# Mutating a minibinder against a Paramecium BTB domain-containing protein

Target, a BTB domain-containing protein from Paramecium: MPYIFYEIKLELNIMNQKQFKVQFSNSQEIRDIRESVVFKNSLFLQMIDELNPKGETIHLDVKVEDFDKIGAFILTLFDNLKCQQENNVFNNLEDLRIQELSKDLFKDLAEKQILQLLSVAEYLDIPGLIVVLTTQFSSLIKDHPTTFINQSL

Starting minibinder: MISLKEVIRIHKVARKMLLLIRIFGKAGVSEEEIIEALAEYLDRFEHEHHYHFTEDDLKLAKKILKKSDPDTYERAAKIIEKAYRRRRRRRR

Folding the sequences together gives this model.
């Protein structure tokens, strides 16, 4: 009974689910992001969805490249943690594997790139990603205090 | 009463200030220096967006912070309020 009820409910939701249309800060194209991994993990976008019952296009102050990078990172974490079937992979970040994987994933990024990703993740309110990026960035900024942060933000 | 556009704007500002408080705190920056940095951020935001923050905006920002990080809310709210007041004194 649970499988059949779940499948029926999912199909009805697909048939009735409105689009979540956005226009990114650096593009005139309108994109439906409702099925994106970013939307599914962004508390801010989910809140906007609740406040936008008419489905009007949202002007999102995020560059399309940054949105795509955030999405790619979330997918990479899902693949490496084998949590692809779970919708809320970032609910608990005390997992040592997440911490170690984060160090490897971000080791090739410049400090400015990490800070930019952190700023976007904070704006979108993606809690697990914020924690992971903050942890990585904190280890880097011990040598680059307020002057660097002000210039980068 | 508050438009969606206004919610999005204040959310952006509030989250940015919370980020700066966290980062500067982890870097060992003094509370006074954090307040100065936030005041500078608020001034730049008002200039870039041709916007003037209001007391209602401050109240909304505090509500957003309480929801976002309740464990640090009391400290963050005081810092943000001081930064809000300080930005007024810098406009001369």
């Amino acid at each position: 009974m649970p499988y059949i009820f779940y499948e029926i409910k999912l199909e009805l939701n697909i048939m009735n689910q409105k689009q979540f249309k956005v226009q990114f800060s650096n593009s005139q194209e309108i994109r439906d992001i409702r099925e994106s991994v970013v939307f599914k993990n962004s508390l801010f976008l989910q809140m906007i969805d609740e406040l936008n019952p008419k489905g009007e296009t949202i002007h999102l102050d995020v560059k399309v490249e940054d949105f795509d990078k955030i999405g790619a990172f979330i997918l990479t974490l899902f693949d490496n943690l084998k949590c692809q079937q779970e919708n809320n992979v970032f609910n608990n970040l005390e997992d040592l594997r997440i911490q170690e994987l984060s160090k490897d994933l971000f080791k090739d990024l410049a400090e400015k790139q990490i800070l930019q990703l952190l700023s976007v993740a904070e704006y979108l309110d993606i809690p697990g990603l914020i924690v992971v990026l903050t942890t990585q960035f904190s280890s880097l900024i011990k040598d680059h205090p307020t002057t660097f942060i002000n210039q980068s933000l | 009463m508050i438009s969606l556009k206004e919610v999005i704007r204040i959310h952006k500002v509030a989250r940015k200030m919370l980020l700066l408080i966290r980062i500067f705190g982890k870097a060992g920056v003094s509370e006074e220096e954090i307040i100065e940095a936030l005041a500078e951020y608020l001034d730049r935001f008002e200039h870039e967006h041709h916007y003037h923050f209001t007391e209602d905006d401050l109240k909304l920002a505090k509500k957003i912070l309480k929801k976002s990080d309740p464990d640090t809310y009391e400290r963050a709210a005081k810092i943000i309020e001081k930064a809000y007041r300080r930005r007024r004194r810098r406009r001369r």

All structures and outcomes here are computed rather than measured, and real binding may differ.

## The middle of helix 1 and its surroundings

Is the R15W/K16Y variant predicted to gain or lose affinity relative to the starting design? It loses a great deal. The binder's Arg15 forms salt bridges with the target's Glu122 and Asp125, while Lys16 rests against the target's Leu153. The variant cannot be placed reliably, so lost charge and added bulk are only possible causes.

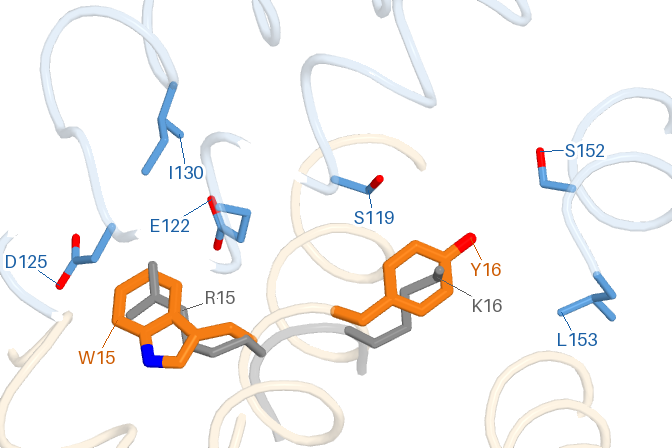
R15W/K16Y near the target's Glu122, Asp125 and Leu153, with old side chains gray, new ones orange and target residues blue. The close-ups each come from a single predicted structure, whose polar contacts are dashed; only those that persist from model to model count as bonds in the text.

Might K67R be expected to weaken binding? No; it should bind better, and becomes the incumbent. On binder helix 3, Lys67 has no lasting contact, whereas arginine grazes the target's Met47. Its longer reach may help, though so light a touch explains little.

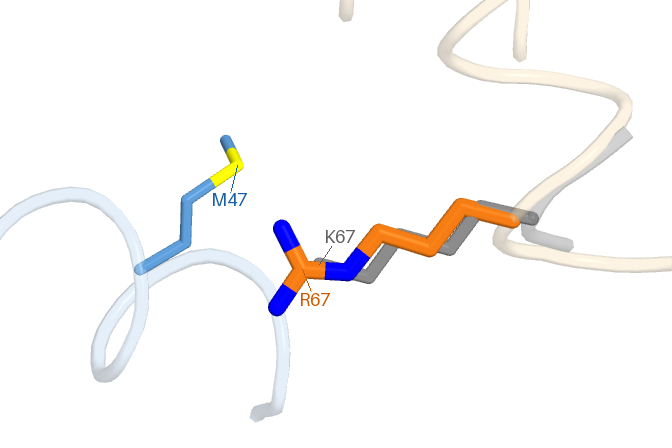
K67R beside the target's Met47.

Is L19V/F24I predicted to bind more tightly or more loosely than the incumbent? Far more loosely. The binder's Leu19 lies against the target's Leu118, Ser119, Glu122 and Leu153, and Phe24 against Thr146, Ile149 and Asn150. Smaller, beta-branched replacements might fill these sites poorly, but no dependable complex emerges to show it.

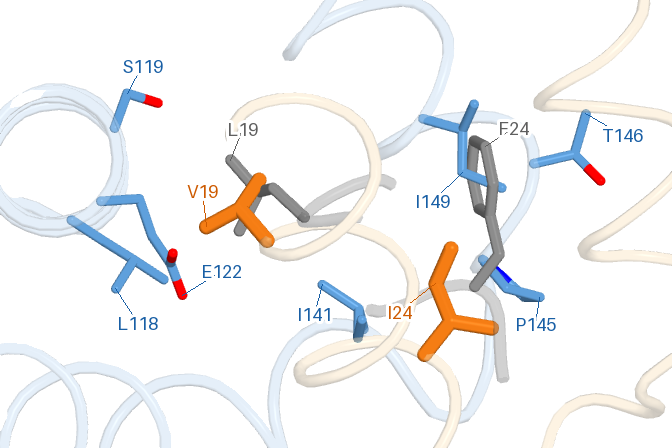
L19V/F24I with the target's Leu118, Ser119, Thr146 and Ile149.

## Along helix 1, from end to end

True or false: L4Y/R15I is expected to bind less well than the incumbent? True, much less well. The binder shifts, and position 4 trades the target's Ile48, Leu51 and Asn52 for Ile58. Ile15 still touches the target's Glu122 and Asp125, but cannot reproduce arginine's salt bridges or its hydrogen bond to the Glu122 backbone.

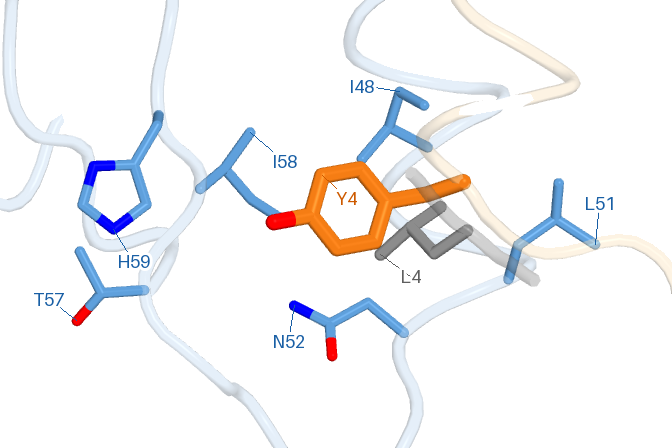
L4Y among the target's Ile48, Leu51, Asn52 and Ile58.

With L4A/R67L, is predicted binding tightened or loosened? Greatly loosened. The binder's Ala4 only brushes the target's Ile48, probably being too short to cover leucine's patch, and Leu67 gives up the touch on the target's Met47. Either loss could matter.

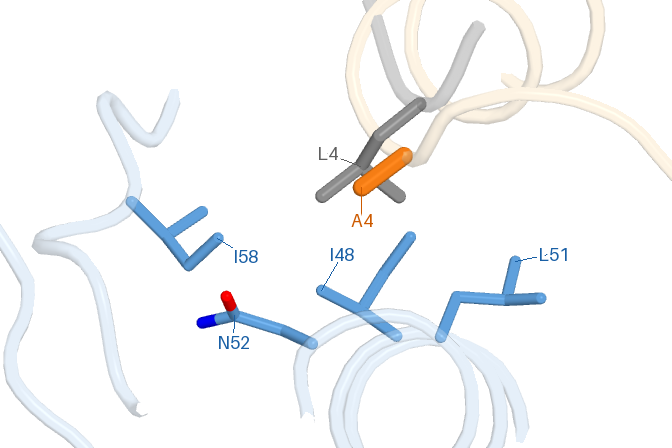
L4A near the target's Ile48, Leu51 and Asn52.

Does K12R/F24T gain or lose predicted affinity? It loses affinity. The binder's Arg12 keeps lysine's salt bridge to the target's Asp61 and its contact with Tyr123. Thr24 retains the target's Ile149 but not Thr146 or Asn150, making the smaller side chain the likelier, though unproven, cause.

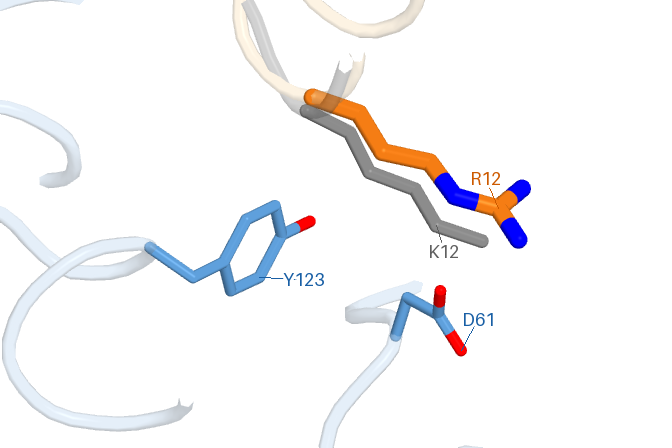
K12R with the target's Asp61 and Tyr123.

Might L4N/F24M/K26R/A27L be expected to bind more poorly? Yes, poorer binding is expected. The binder's Arg26 and Leu27 keep their respective target partners, Thr134 and Ile141, but Asn4 and Met24 only skim the surface. Polar asparagine seems ill suited to the greasy patch around the target's Ile48, although this trial does not isolate it.

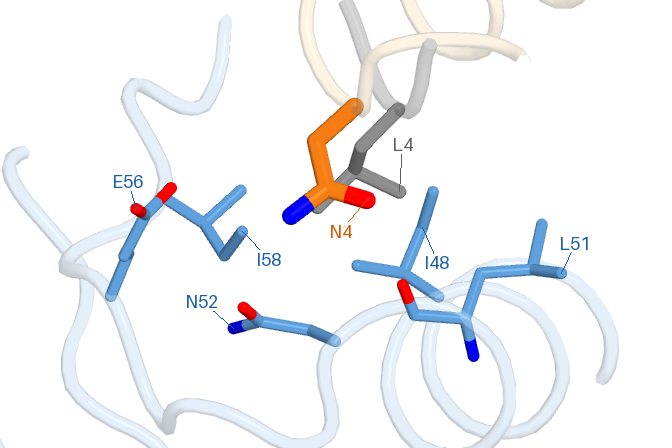
L4N beside the target's Ile48, Leu51, Asn52 and Ile58.

Should I8K/L20F/H52D/I80V bind more tightly or more loosely than the incumbent? Far more loosely, by prediction, and its position on the target is uncertain. The binder's Ile8 sits against the target's Phe44 and Ile48, where burying a lysine's charge could be costly. Binder Leu20 touches the target's Leu153, so phenylalanine there may also contribute; binder His52 and Ile80 have no regular target partner.

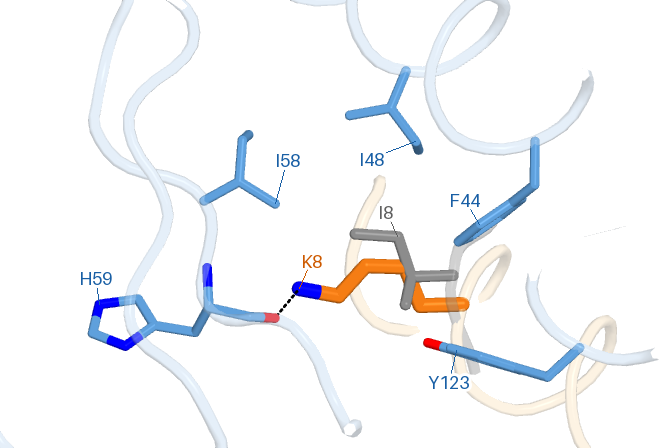
I8K near the target's Phe44, Ile48 and Ile58.

True or false: I8M/E36D is predicted to bind less well than the incumbent? False; it binds better and takes over as incumbent. The binder's Met8 keeps the target's Phe44 and Ile48 and also reaches Ile58, plausibly because it is long, flexible and nonpolar. Position 36, on binder helix 2, makes no lasting contact either way, though an indirect effect remains possible.

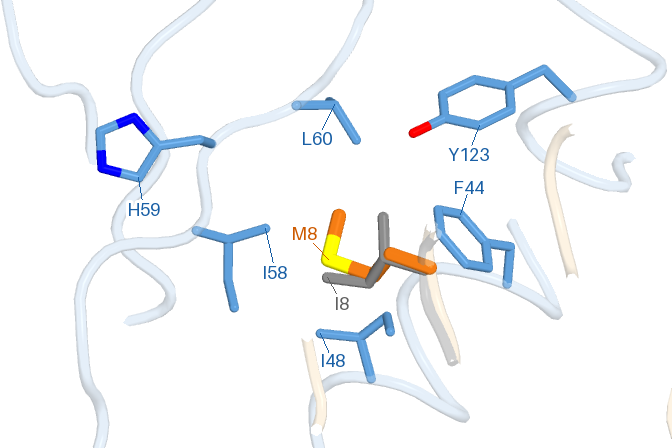
I8M among the target's Phe44, Ile48 and Ile58.

With V7M/R15N, is modelled binding tightened or loosened? Loosened considerably. The binder's Met7 settles more fully than valine against the target's Met47 and Leu51, and Asn15 hydrogen-bonds to the backbone of the target's Glu122 and Tyr123. However, arginine's salt bridges vanish and binder His11 lets go of Tyr123, which may outweigh those gains.

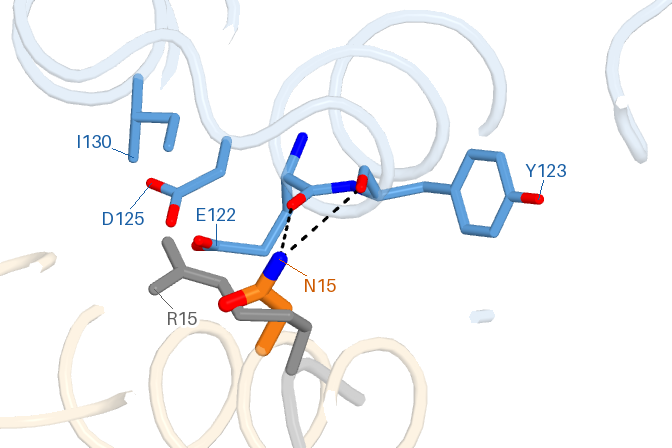
R15N with the target's Glu122, Tyr123 and Asp125.

Is L19I predicted to gain or lose affinity? It loses heavily. The binder's Ile19 still meets the target's Leu118, Ser119 and Glu122 but misses Leu153, and binder Phe24 parts from the target's Thr146. Since leucine and isoleucine are the same size, shape probably matters: branching next to the backbone, as valine also does, may fit this helical site badly.

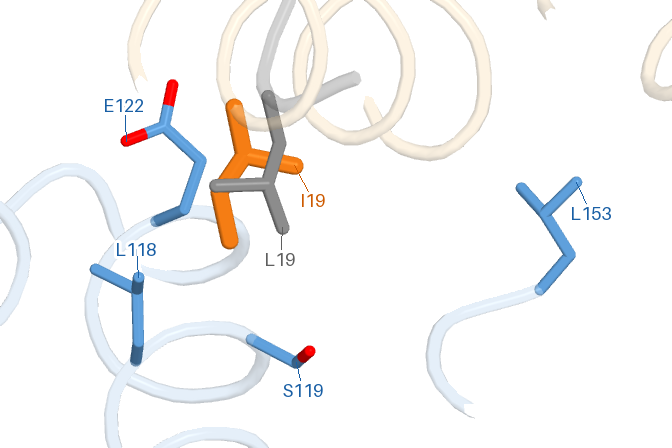
L19I among the target's Leu118, Ser119, Glu122 and Leu153.

## The far end of helix 1 and the supporting helices

Might I23V/F24L/A27V/R44K be expected to bind more poorly? No; it should bind better, and all four mutations enter the incumbent. The binder's Val23 keeps the target's Phe137 and Ile141 but drops Leu118, while Leu24 keeps Ile149 and swaps Thr146 for Pro145. Binder Val27 leaves the target's Ile141 for Ser138, Lys142 and Pro145. From helix 2, Lys44 hydrogen-bonds to the backbone of the target's Leu153, where arginine only grazed Asn150. The group may fit more snugly, but no single member can take the credit.

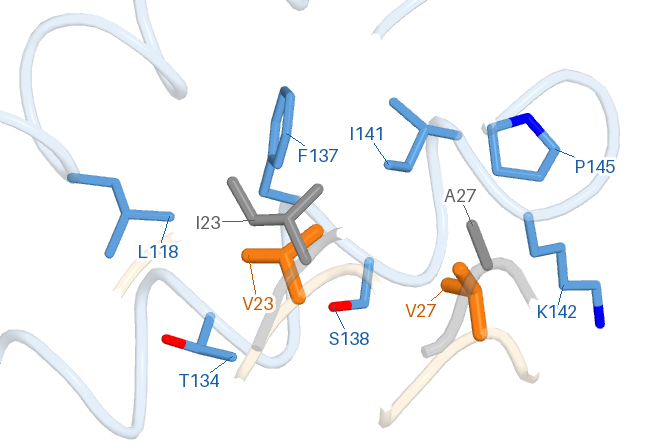
I23V/A27V near the target's Phe137, Ser138, Ile141, Lys142 and Pro145.

Is A76Y/R87N predicted to bind more tightly or more loosely than the incumbent? More tightly, so it becomes the incumbent. Both positions lie on binder helix 4, without lasting target contact before or after. Elsewhere, binder Val23 exchanges the target's Ile141 for Leu115 and Leu153, and Val27 gains Phe137, while Leu4 loses Leu51 and Leu19 loses Glu122. These mixed changes do not clearly explain the gain.

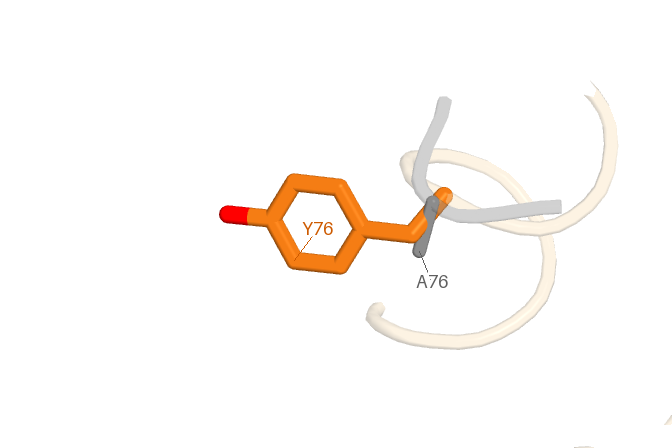
A76Y, with no target residue near enough to be drawn.

## The acidic patch and the start of helix 1

True or false: V7A/R15E/V27I/S68Q is expected to bind less well than the incumbent? True, by a wide margin. The binder's Glu15 puts negative charge beside the target's Glu122 and Asp125, probably turning attraction into repulsion. Binder Ala7 also loosens the contact with the target's Leu51, and Ile27 moves from Phe137 and Thr146 to Ser138, Ile141 and Lys142. Gln68 preserves serine's hydrogen bond to the target's Asp125.

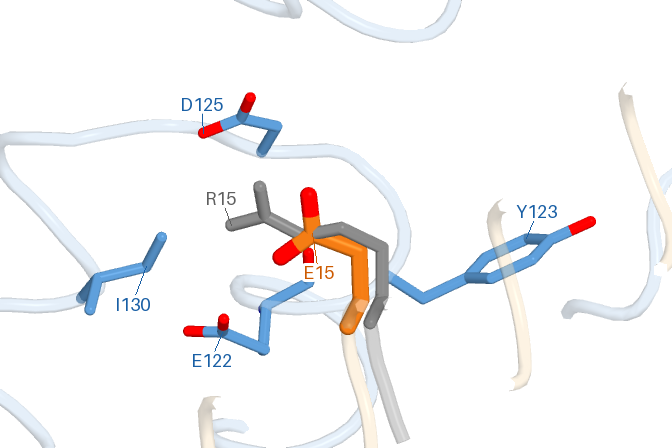
R15E beside the target's Glu122, Tyr123 and Asp125.

With K5E/R15Q, is predicted binding tightened or loosened? Loosened. Binder position 5 has no regular target partner in either form. Neutral Gln15 still lies against the target's Glu122 and Asp125, but lacks the salt bridges and backbone hydrogen bond, again suggesting that contact alone cannot replace arginine's chemistry.

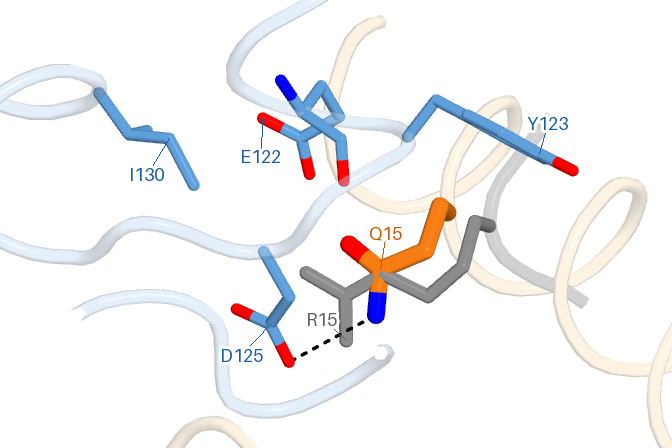
R15Q with the target's Glu122, Tyr123 and Asp125.

Does V7Q/M8A/K16E/L24A gain or lose computed affinity? It loses a great deal. The binder moves, with Ala8 only brushing the target's Phe44 and Tyr123, and Gln7 just reaching Leu51. Binder Glu16 gains a hydrogen bond to the target's Ser119, and Ala24 grazes Phe148 and Ile149. These seem small compensation for losing methionine's nonpolar contacts.

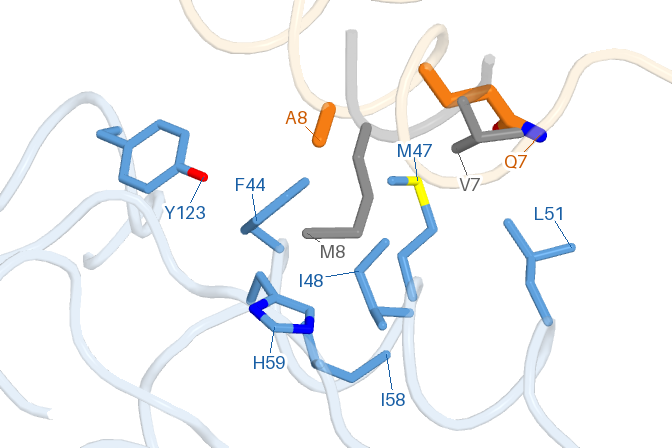
V7Q/M8A near the target's Phe44, Ile48, Leu51 and Ile58.

Might L4F be expected to bind more poorly? Yes, poorer binding is expected. The binder's Phe4 keeps the target's Asn52 but exchanges Ile48 for Leu51. Farther along, binder Val23 loses the target's Leu115 and Leu153, and Val27 loses Phe137. The rigid ring may seat the helix less well than leucine does.

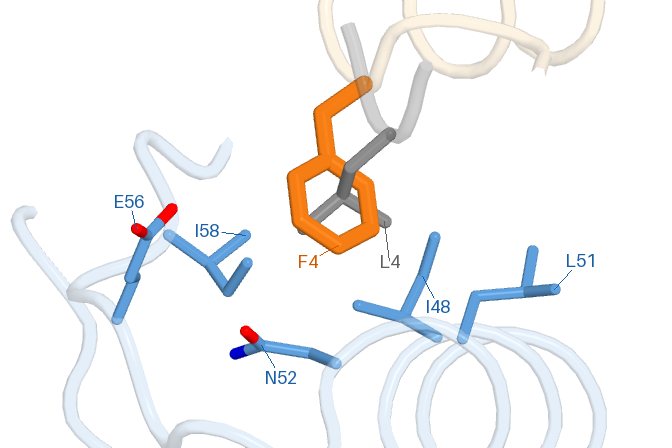
L4F among the target's Ile48, Leu51 and Asn52.

## What the target wants from a binder

The best design carries K67R, I8M/E36D, I23V/F24L/A27V/R44K and A76Y/R87N. It has a confidently modelled interface and is predicted to bind far better than the starting design.

Its sequence: MISLKEVMRIHKVARKMLLLIRVLGKVGVSEEEIIDALAEYLDKFEHEHHYHFTEDDLKLAKKILKRSDPDTYERYAKIIEKAYRRNRRRRR

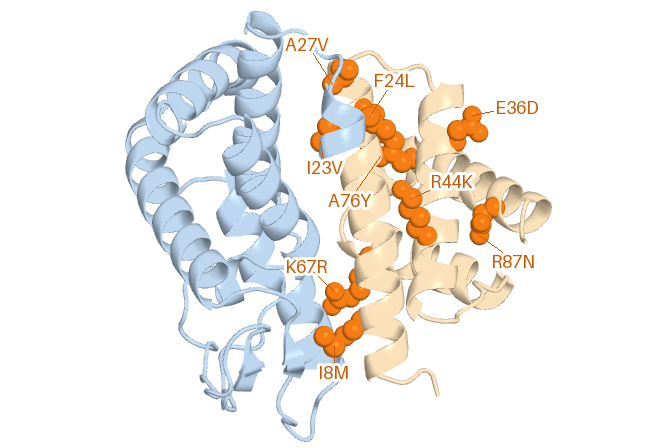
The final complex, with the target pale blue, the binder pale orange and side chains that differ from the start as orange spheres.

The predictions favor an interface carried by binder helix 1, with nonpolar side chains toward both ends and positive charges between. Leu4, Val7 and Met8 cover the target's Phe44, Ile48, Leu51 and Ile58. Binder Leu19 meets the target's Leu118 and Ser119, Leu20 meets Leu153, and Val23, Lys26 and Val27 gather around Phe137.

In the middle, the favored binder has Arg15 facing the target's Glu122 and Asp125, Arg22 pairing with Glu122, Lys12 pairing with Asp61, and His11 hydrogen-bonding to the Tyr123 backbone. From helix 3, Ser68 hydrogen-bonds to the target's Asp125, while Arg67 lies against Met47 and, in this design, forms a salt bridge with Glu50.

The predictions argue against isoleucine at binder position 19 and phenylalanine at position 4, each tested alone. They also disfavor replacing Arg15, putting a charged or tiny residue at position 8, and putting a small or polar one at position 4, though those mutations always came with others.